# Reading a Nanobody Interface with a DUF302 Protein

The target is a bacterial DUF302 domain-containing protein: MTSQLTSTTITVEHVTLSSTKSFEVVRSALEASVPAIDLDYAKLLKAGKVDDARALLERQAPLSIFGSRDHGDVLLTAGLSRKAIQYDIGNPLTAASMTRHDVSAALYAPIRVLLREDIEGVVAFEYDRPKSTFGQFGNMEVDAVAAALDEQLRGVLAAAAA

The starting binder is a nanobody, numbered sequentially along its chain: QVQLVESGGGLVQAGGSLRLSCAASGSISSFILMGWYRQAPGKQRELVAVIAGGGGTAYADSVEGRSTISSDNAKNTVYLQLSSLKPEDTAVYYCNAESLGFGGSSGFQEYWGQGTQVTVSS

The two are predicted to dock like this:
């Protein structure tokens, strides 16, 4: 079996959404408004209980946190005290509505979002705009869902930053 | 079962406008995607415009700038406004919707209307 590699350059719109609030205030606001995903849907799927899994997912919030990574803590190994948390934010049914039309969309679901404090103490969210990442595939169904997701994510992050 | 019924087609002069309507027999708030396809004689069916449940839209290059897709959840209706119509827009236009299954059904569900004829004369 012979592997092959192809490569293309894409353009991605990077978004920075700043806040005048402290890191912990913004973090708490985000985590209060965007609940953790209930991973029981995955167990139900593995058990072949597809309708039950769908029902569980339909009861989830429009956006959920799948996980987070504290990059600030890792910087302590370099002697730096910085605040940075990376989140995975999304919705499995929204993802499925895109991936059924182009499975490559799965690369960008869930969406990576960074909450960080820069060297000047400015708190901001940073993320690659869903409209631009999902938009690379030239698929109208993916594009329409990604546009809705883009506005939904912006709204949630803006509310947490306000 | 959800049914989709198109209306608003007809004969129109080039440069004119039409508003196509797609009325659903059930709530459209449960649809992930709704859209309009068209098929001209001897051609493949093509996607014209699509709207996602959250309001995001996308358009084929051939109609971008002269079409608008919108929805009215209270009336369970999706609209396609076409303007600056050209003879090339002559086709049967079909409404399409995608939803998650309901009740005892499983998987992704897709619904189609019967089509409405649009004819653009020169």
């Amino acid at each position: 079996m012979t592997s092959q590699l192809t490569s293309t350059t894409i353009t991605v719109e990077h978004v920075t959404l700043s806040s005048t609030k402290s890191f912990e205030v913004v973090r708490s606001a985000l985590e209060a408004s965007v609940p953790a995903i209930d991973l029981d849907y995955a167990k139900l799927l593995k058990a072949g209980k597809v309708d039950d899994a769908r029902a569980l997912l339909e009861r989830q919030a429009p956006l959920s946190i799948f996980g987070s990574r504290d990059h600030g803590d890792v910087l302590l190994t370099a002697g730096l005290s910085r605040k940075a948390i990376q989140y995975d934010i999304g919705n499995p049914l929204t993802a499925a509505s895109m991936t059924r039309h182009d499975v490559s969309a799965a690369l960008y679901a869930p969406i990576r979002v960074l909450l960080r404090e820069d060297i000047e103490g400015v708190v901001a969210f940073e993320y690659d705009r869903p409209k631009s990442t999902f938009g690379q595939f030239g698929n109208m169904e993916v594009d329409a869902v990604a546009a809705a997701l883009d506005e939904q994510l912006r709204g949630v992050l803006a509310a947490a930053a306000a | 079962q959800v049914q989709l019924v198109e209306s608003g087609g007809g004969l129109v002069q080039a440069g004119g406008s039409l508003r196509l309507s797609c009325a659903a027999s059930g709530s459209i708030s449960s649809f992930i995607l709704m859209g309009w396809y068209r098929q001209a004689p001897g051609k493949q069916r093509e996607l014209v415009a699509v709207i996602a449940g959250g309001g995001g839209t996308a358009y084929a290059d051939s109609v971008e700038g002269r079409s608008t897709i919108s929805s009215d959840n209270a009336k369970n209706t999706v609209y396609l406004q076409l303007s600056s119509l050209k003879p090339e827009d002559t086709a049967v236009y079909y409404c399409n919707a995608e939803s998650l299954g309901f009740g005892g059904s499983s998987g992704f569900q897709e619904y189609w209307g019967q089509g409405t004829q649009v004819t653009v004369s020169s």

Every structure and change in binding described here is a computed prediction, not a measurement.

## The CDR loops

Problem: What does G53K/G103S/E110D, spanning CDR2 and CDR3, do to the starting design?

Solution: It scores above the start and becomes the incumbent, the design to build on and beat. Binder E110 has no steady partner, whereas the shorter D110 forms a salt bridge with target R100. Binder K53 only grazes target A148, and S103, like glycine, brushes target D51. The bridge is a plausible cause, though no swap is tested alone.

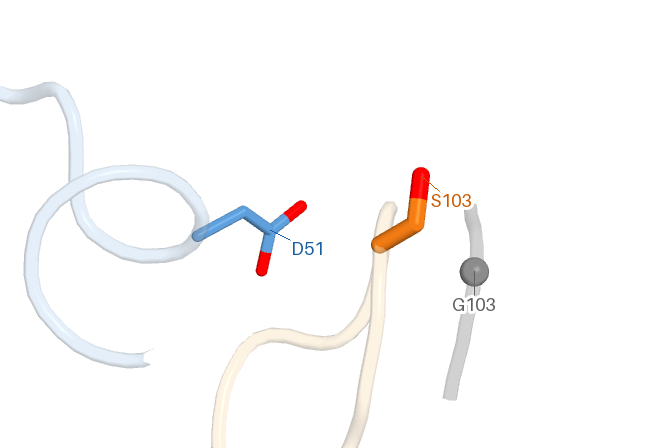
G103S beside target D51, with the old residue gray, the new one orange and the target blue. Here and below, any dashes link polar atoms that lie close in one sampled model; the description keeps to bonds found in a majority of the models.

Problem: How does I32L/S99R/L100F fare in CDR1 and CDR3?

Solution: It is a better predicted binder and takes over as incumbent. Binder L32 keeps target S97 and adds L93. The larger, aromatic F100 retains target L93, reaches L57 and makes a backbone hydrogen bond to R54, against which binder F102 now settles. Added packing may outweigh putting the binder's positive R99 near target R54.

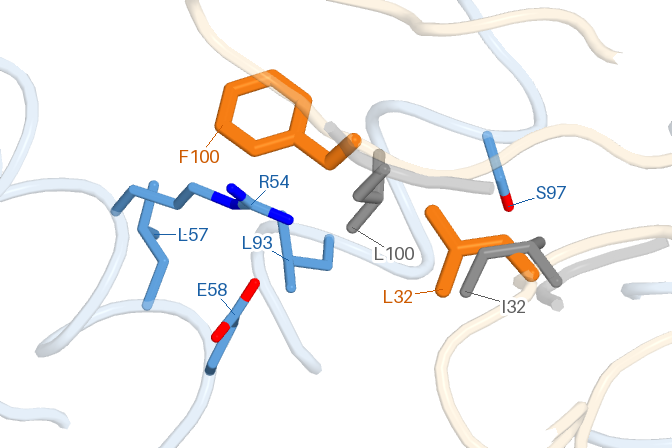
L100F and I32L among target R54, L57, L93 and S97.

Problem: What follows from A52L/R99W/F102V in CDR2 and CDR3?

Solution: The variant scores far below the incumbent and, like any losing variant, is discarded. Binder L52 lies against target A148 and L149, where alanine met A144 and V145, and the pose shifts, perhaps to accommodate the bulk. W99 removes the like-charge pairing but hardly reaches target E58, while V102 gives up packing with target L45, V50 and R54.

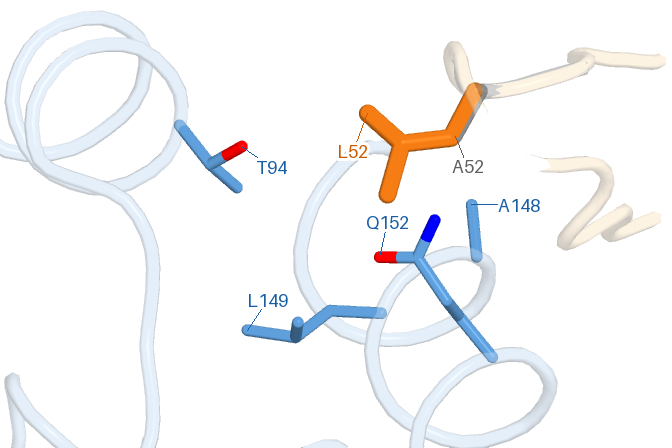
A52L near target A148, L149 and Q152, with the old binder laid onto the new pose.

Problem: Suppose the swaps all fall in CDR3, as in F100Q/F102Y/D110E?

Solution: The result is a poorer predicted binder. Polar Q100 loses target L57 and the backbone bond to R54. Y102, just a hydroxyl larger, leaves target L45, V50 and R54 to skim D51, and E110 lacks the bridge to target R100.

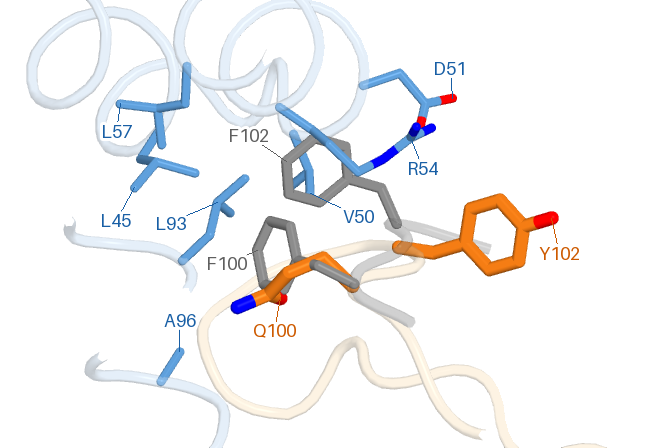
F100Q and F102Y with target L45, V50, D51, R54, L57 and L93.

Problem: What happens when L32W/L33M/A52G reshapes CDR1 and CDR2?

Solution: It scores far below the incumbent. Binder W32 adds target T94, but M33 loses target V145, and G52, with no side chain, scarcely meets target A144. Binder V50 and A60 also lose packing, suggesting a looser fit along this target helix.

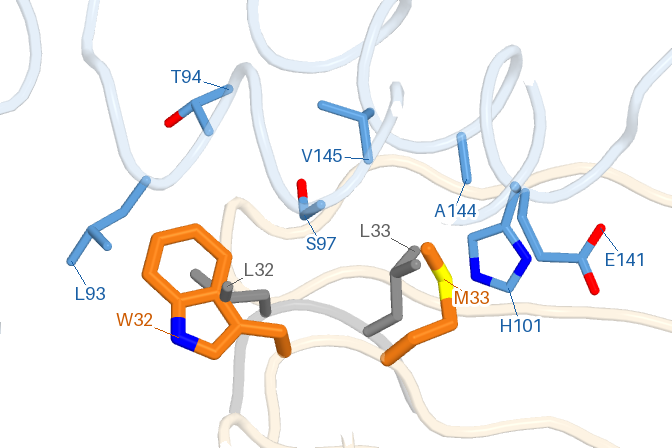
L33M and L32W with target L93, T94, S97, E141 and V145.

## CDR3 and the target's arginines

Problem: Where does T57G/E98H/F102L land?

Solution: Far below the incumbent. Binder G57 stays at the fringe, as threonine does, but H98 forfeits glutamate's salt bridge to target R100 and hydrogen bond to H101. Mostly neutral histidine is probably a poor substitute beside arginine. Binder L102, though hydrophobic, only brushes target R54.

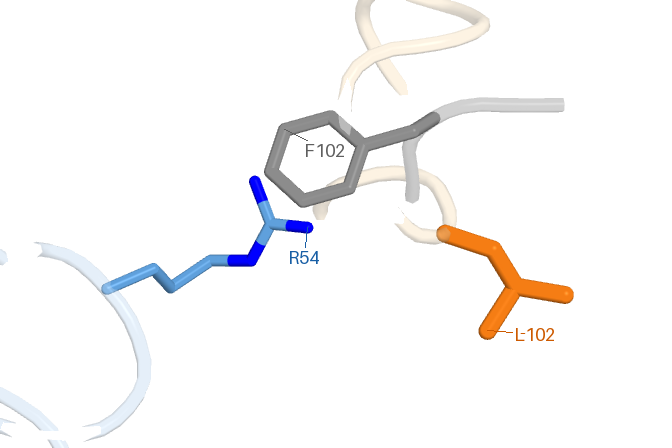
F102L beside target R54, with the old binder overlaid on the new pose.

Problem: How does CDR3 respond to E98V/F102G/Q109E?

Solution: This round yields a poorer predicted binder. Nonpolar V98 cannot make glutamate's bonds to target R100 and H101, and G102 has no side chain to cover target L45 and V50. Binder Q109 grazes target R54, yet the acidic E109 finds no steady partner.

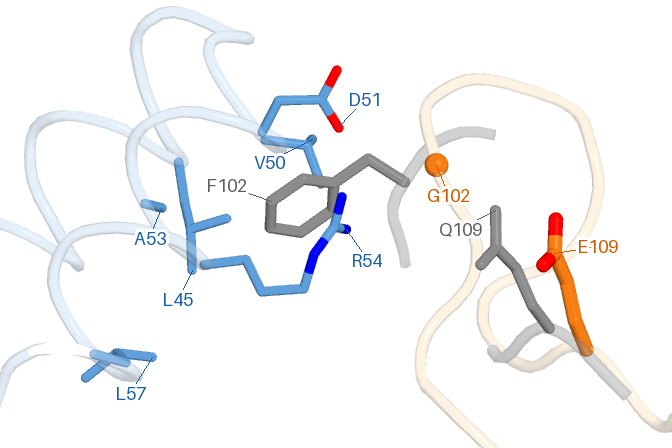
F102G and Q109E with target L45, V50, D51 and R54.

Problem: What should we expect of K53V/T57Y/F108E?

Solution: A much poorer predicted binder. The CDR2 swaps alter only glancing contacts at their own positions, although neighbouring binder V50 and A58 lose target A144. In CDR3, F108 rests on target A96, S97 and R100, while E108 holds none of them, plausibly for lack of a broad, flat ring.

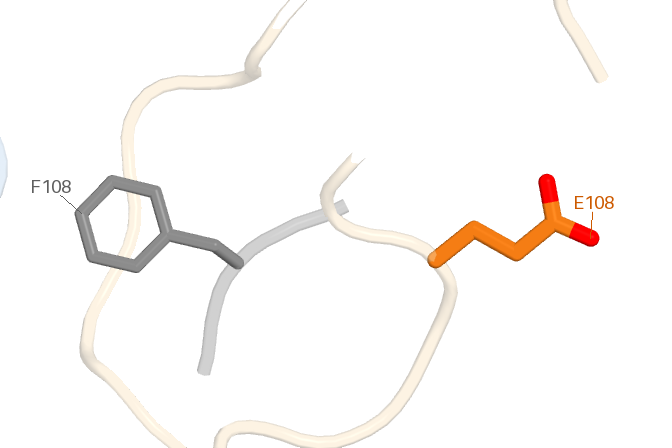
F108E, with the old binder laid onto the new pose and no target residue close enough to draw.

## CDR1 and its neighbouring loops

Problem: How do the aromatic swaps L33Y/G56Y/Y59F compare with the incumbent?

Solution: They score far below it. In the incumbent, L33 lies against target E141 and V145, while G56 and Y59 skirt the same helix. The variant cannot be placed reliably on the target, so contacts cannot explain the result.

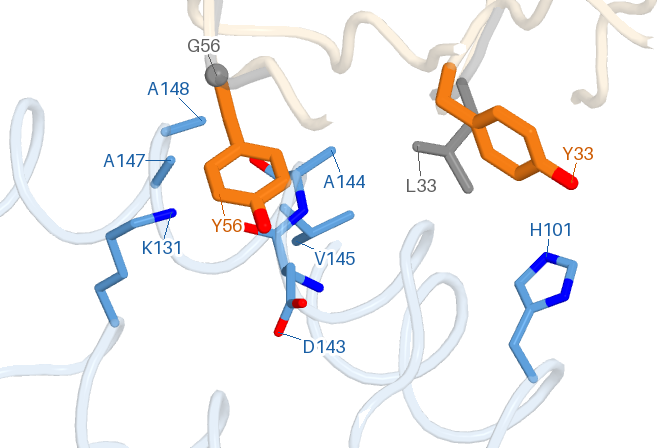
L33Y and G56Y laid onto the earlier design's pose, near target H101, A144, V145 and A148.

Problem: What does the more polar CDR3 of F100T/F102Y/F108E bring?

Solution: It scores below the incumbent. This time binder E108 forms a salt bridge with target R100, though without phenylalanine's packing on A96 and S97. T100 keeps the backbone bond to target R54 but misses L57, and Y102 again leaves target L45 and V50. The new charge pair apparently cannot repay these losses.

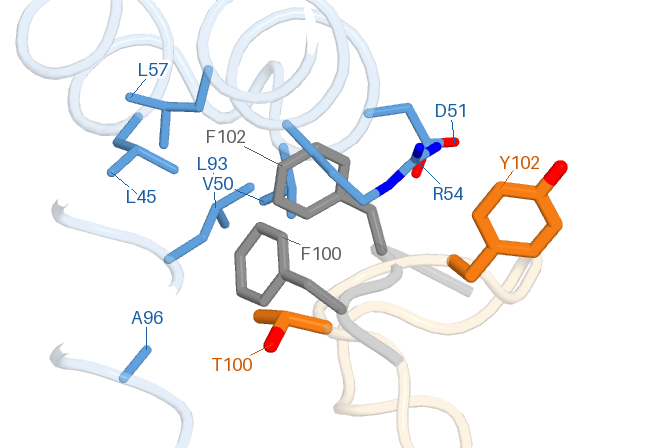
F100T and F102Y among target L45, V50, R54, L57 and L93.

Problem: And if L32T/K53N/F100L changes each CDR?

Solution: The design is a poorer predicted binder. The smaller T32 loses target L93, while N53 grazes target A148 as lysine does. Binder L100 keeps target L93 and the backbone bond to R54 but not L57, so reduced hydrophobic coverage is a likely cause.

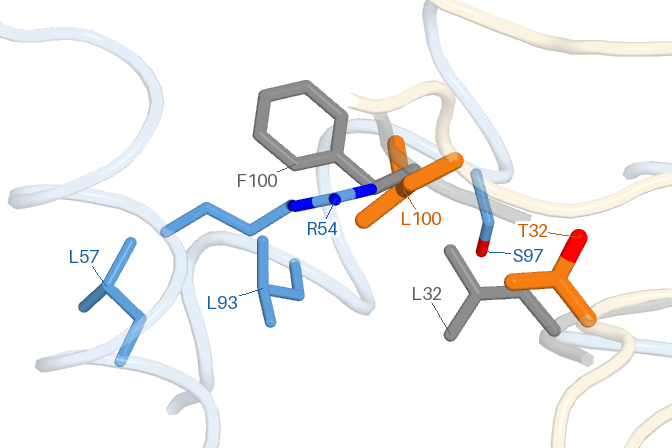
F100L and L32T with target R54, L57, L93 and S97.

Problem: What about the bulkier rings in L32Y/L33M/F100W?

Solution: The variant scores below the incumbent. Binder Y32 loses target S97, M33 again misses target V145, and W100 gives up target L57 and the backbone bond to R54. Shape seems to matter more than size.

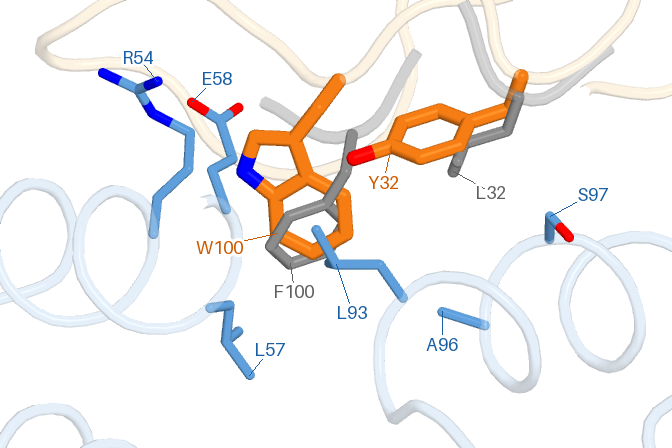
F100W and L32Y with target R54, L57, L93 and S97.

## CDR2 and the helix around target A144

Problem: Which way does G56S/A58K/D110E move the design?

Solution: It falls far below the incumbent. Binder S56 gains a hydrogen bond to the backbone of target A144 and packing with A147 and A148. However, K58 loses target M140, E110 loses the bridge to target R100, and binder V50, A60 and F100 shed packing. Local gains can accompany wider losses.

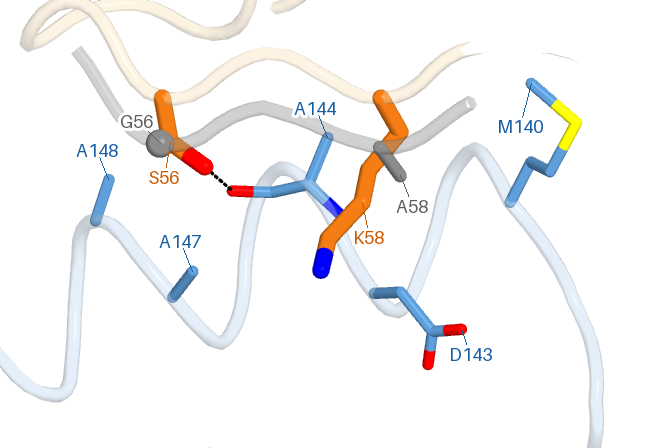
A58K and G56S along target M140, D143, A144, A147 and A148.

Problem: How does V50F/Y59F/G101D turn out?

Solution: It is a much poorer predicted binder. Binder F50 trades target A144 for E141, F59 remains peripheral, and D101 forms no pair with target R54. Binder L33 also loses target V145, and F100 loses target R54 and L57, hinting at a disturbed fit across the interface.

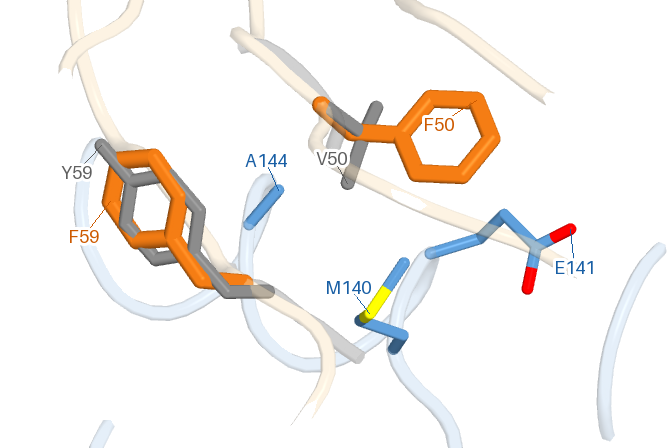
V50F and Y59F beside target M140, E141 and A144.

Problem: What comes of G55P/G56T/Y59F, which replaces adjacent CDR2 glycines?

Solution: This round scores far below the incumbent. Binder T56 makes the same new contacts as serine, P55 has no steady partner, and F59 still skims target M140. Meanwhile binder L33 loses target V145, and binder V50 and A58 lose target A144. Glycine's flexibility may help the loop sit flat.

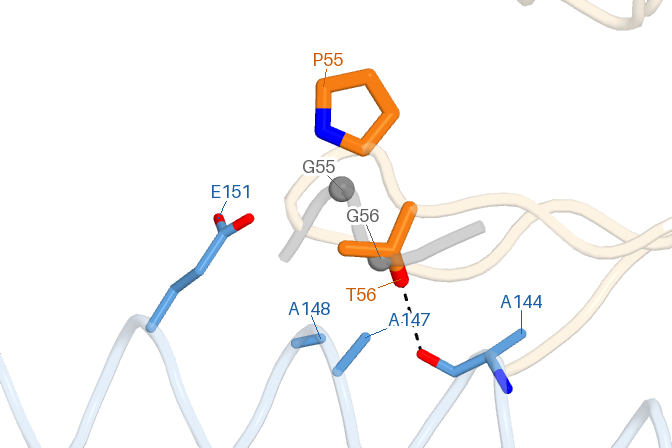
G56T and G55P near target A144, A147, A148 and E151.

## Across the binding face

Problem: What is the effect of L32T/A58K/E98N?

Solution: Predicted binding is much poorer. Binder K58 gains a salt bridge to target D143, but neutral N98 loses the bonds to target R100 and H101, and T32 retains only a trace of contact with target S97. One salt bridge need not replace another.

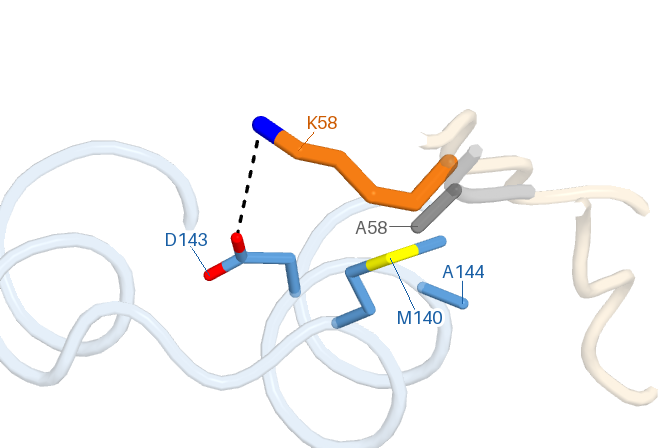
A58K with target M140, D143 and A144.

Problem: How does L33I/F100S/G101H compare?

Solution: It scores below the incumbent. Binder I33 preserves leucine's contacts. S100 hydrogen-bonds to target E58, binder H101 takes over the backbone bond to target R54, and F102 gains packing. Yet the small serine abandons target L57 and L93, a hydrophobic loss that may outweigh those gains.

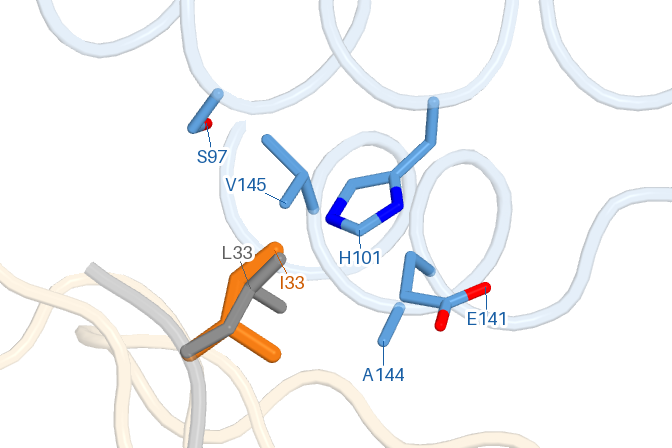
L33I among target S97, H101, E141 and V145.

## The whole interface

The best design overall carries G53K/G103S/E110D and I32L/S99R/L100F, and its interface is confidently predicted: QVQLVESGGGLVQAGGSLRLSCAASGSISSFLLMGWYRQAPGKQRELVAVIAKGGGTAYADSVEGRSTISSDNAKNTVYLQLSSLKPEDTAVYYCNAERFGFSGSSGFQDYWGQGTQVTVSS

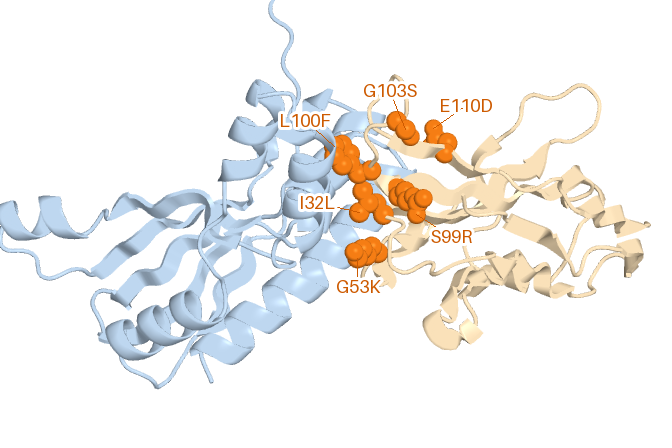
The final complex, with the target pale blue, the binder pale orange and side chains that differ from the start as orange spheres.

Since the swaps come in groups, preferences at single positions are inferences. The predictions favor phenylalanines in CDR3: F100 against target L57 and L93, with a backbone bond to R54; F102 against target L45, V50 and R54; and F108 against target A96, S97 and R100. They also favor acids around target R100, with glutamate at binder 98, which also bonds to target H101, and the shorter aspartate at binder 110.

Elsewhere they favor modest nonpolar side chains. Binder L32 covers target L93 and S97, while binder L33, L47, V50, A52, A58 and A60 line the target helix from M140 to V145. The predictions argue against crowding that face, replacing CDR2 glycines 55 and 56, neutralizing binder E98, or trading the CDR3 phenylalanines for other rings, smaller side chains or new polar bonds.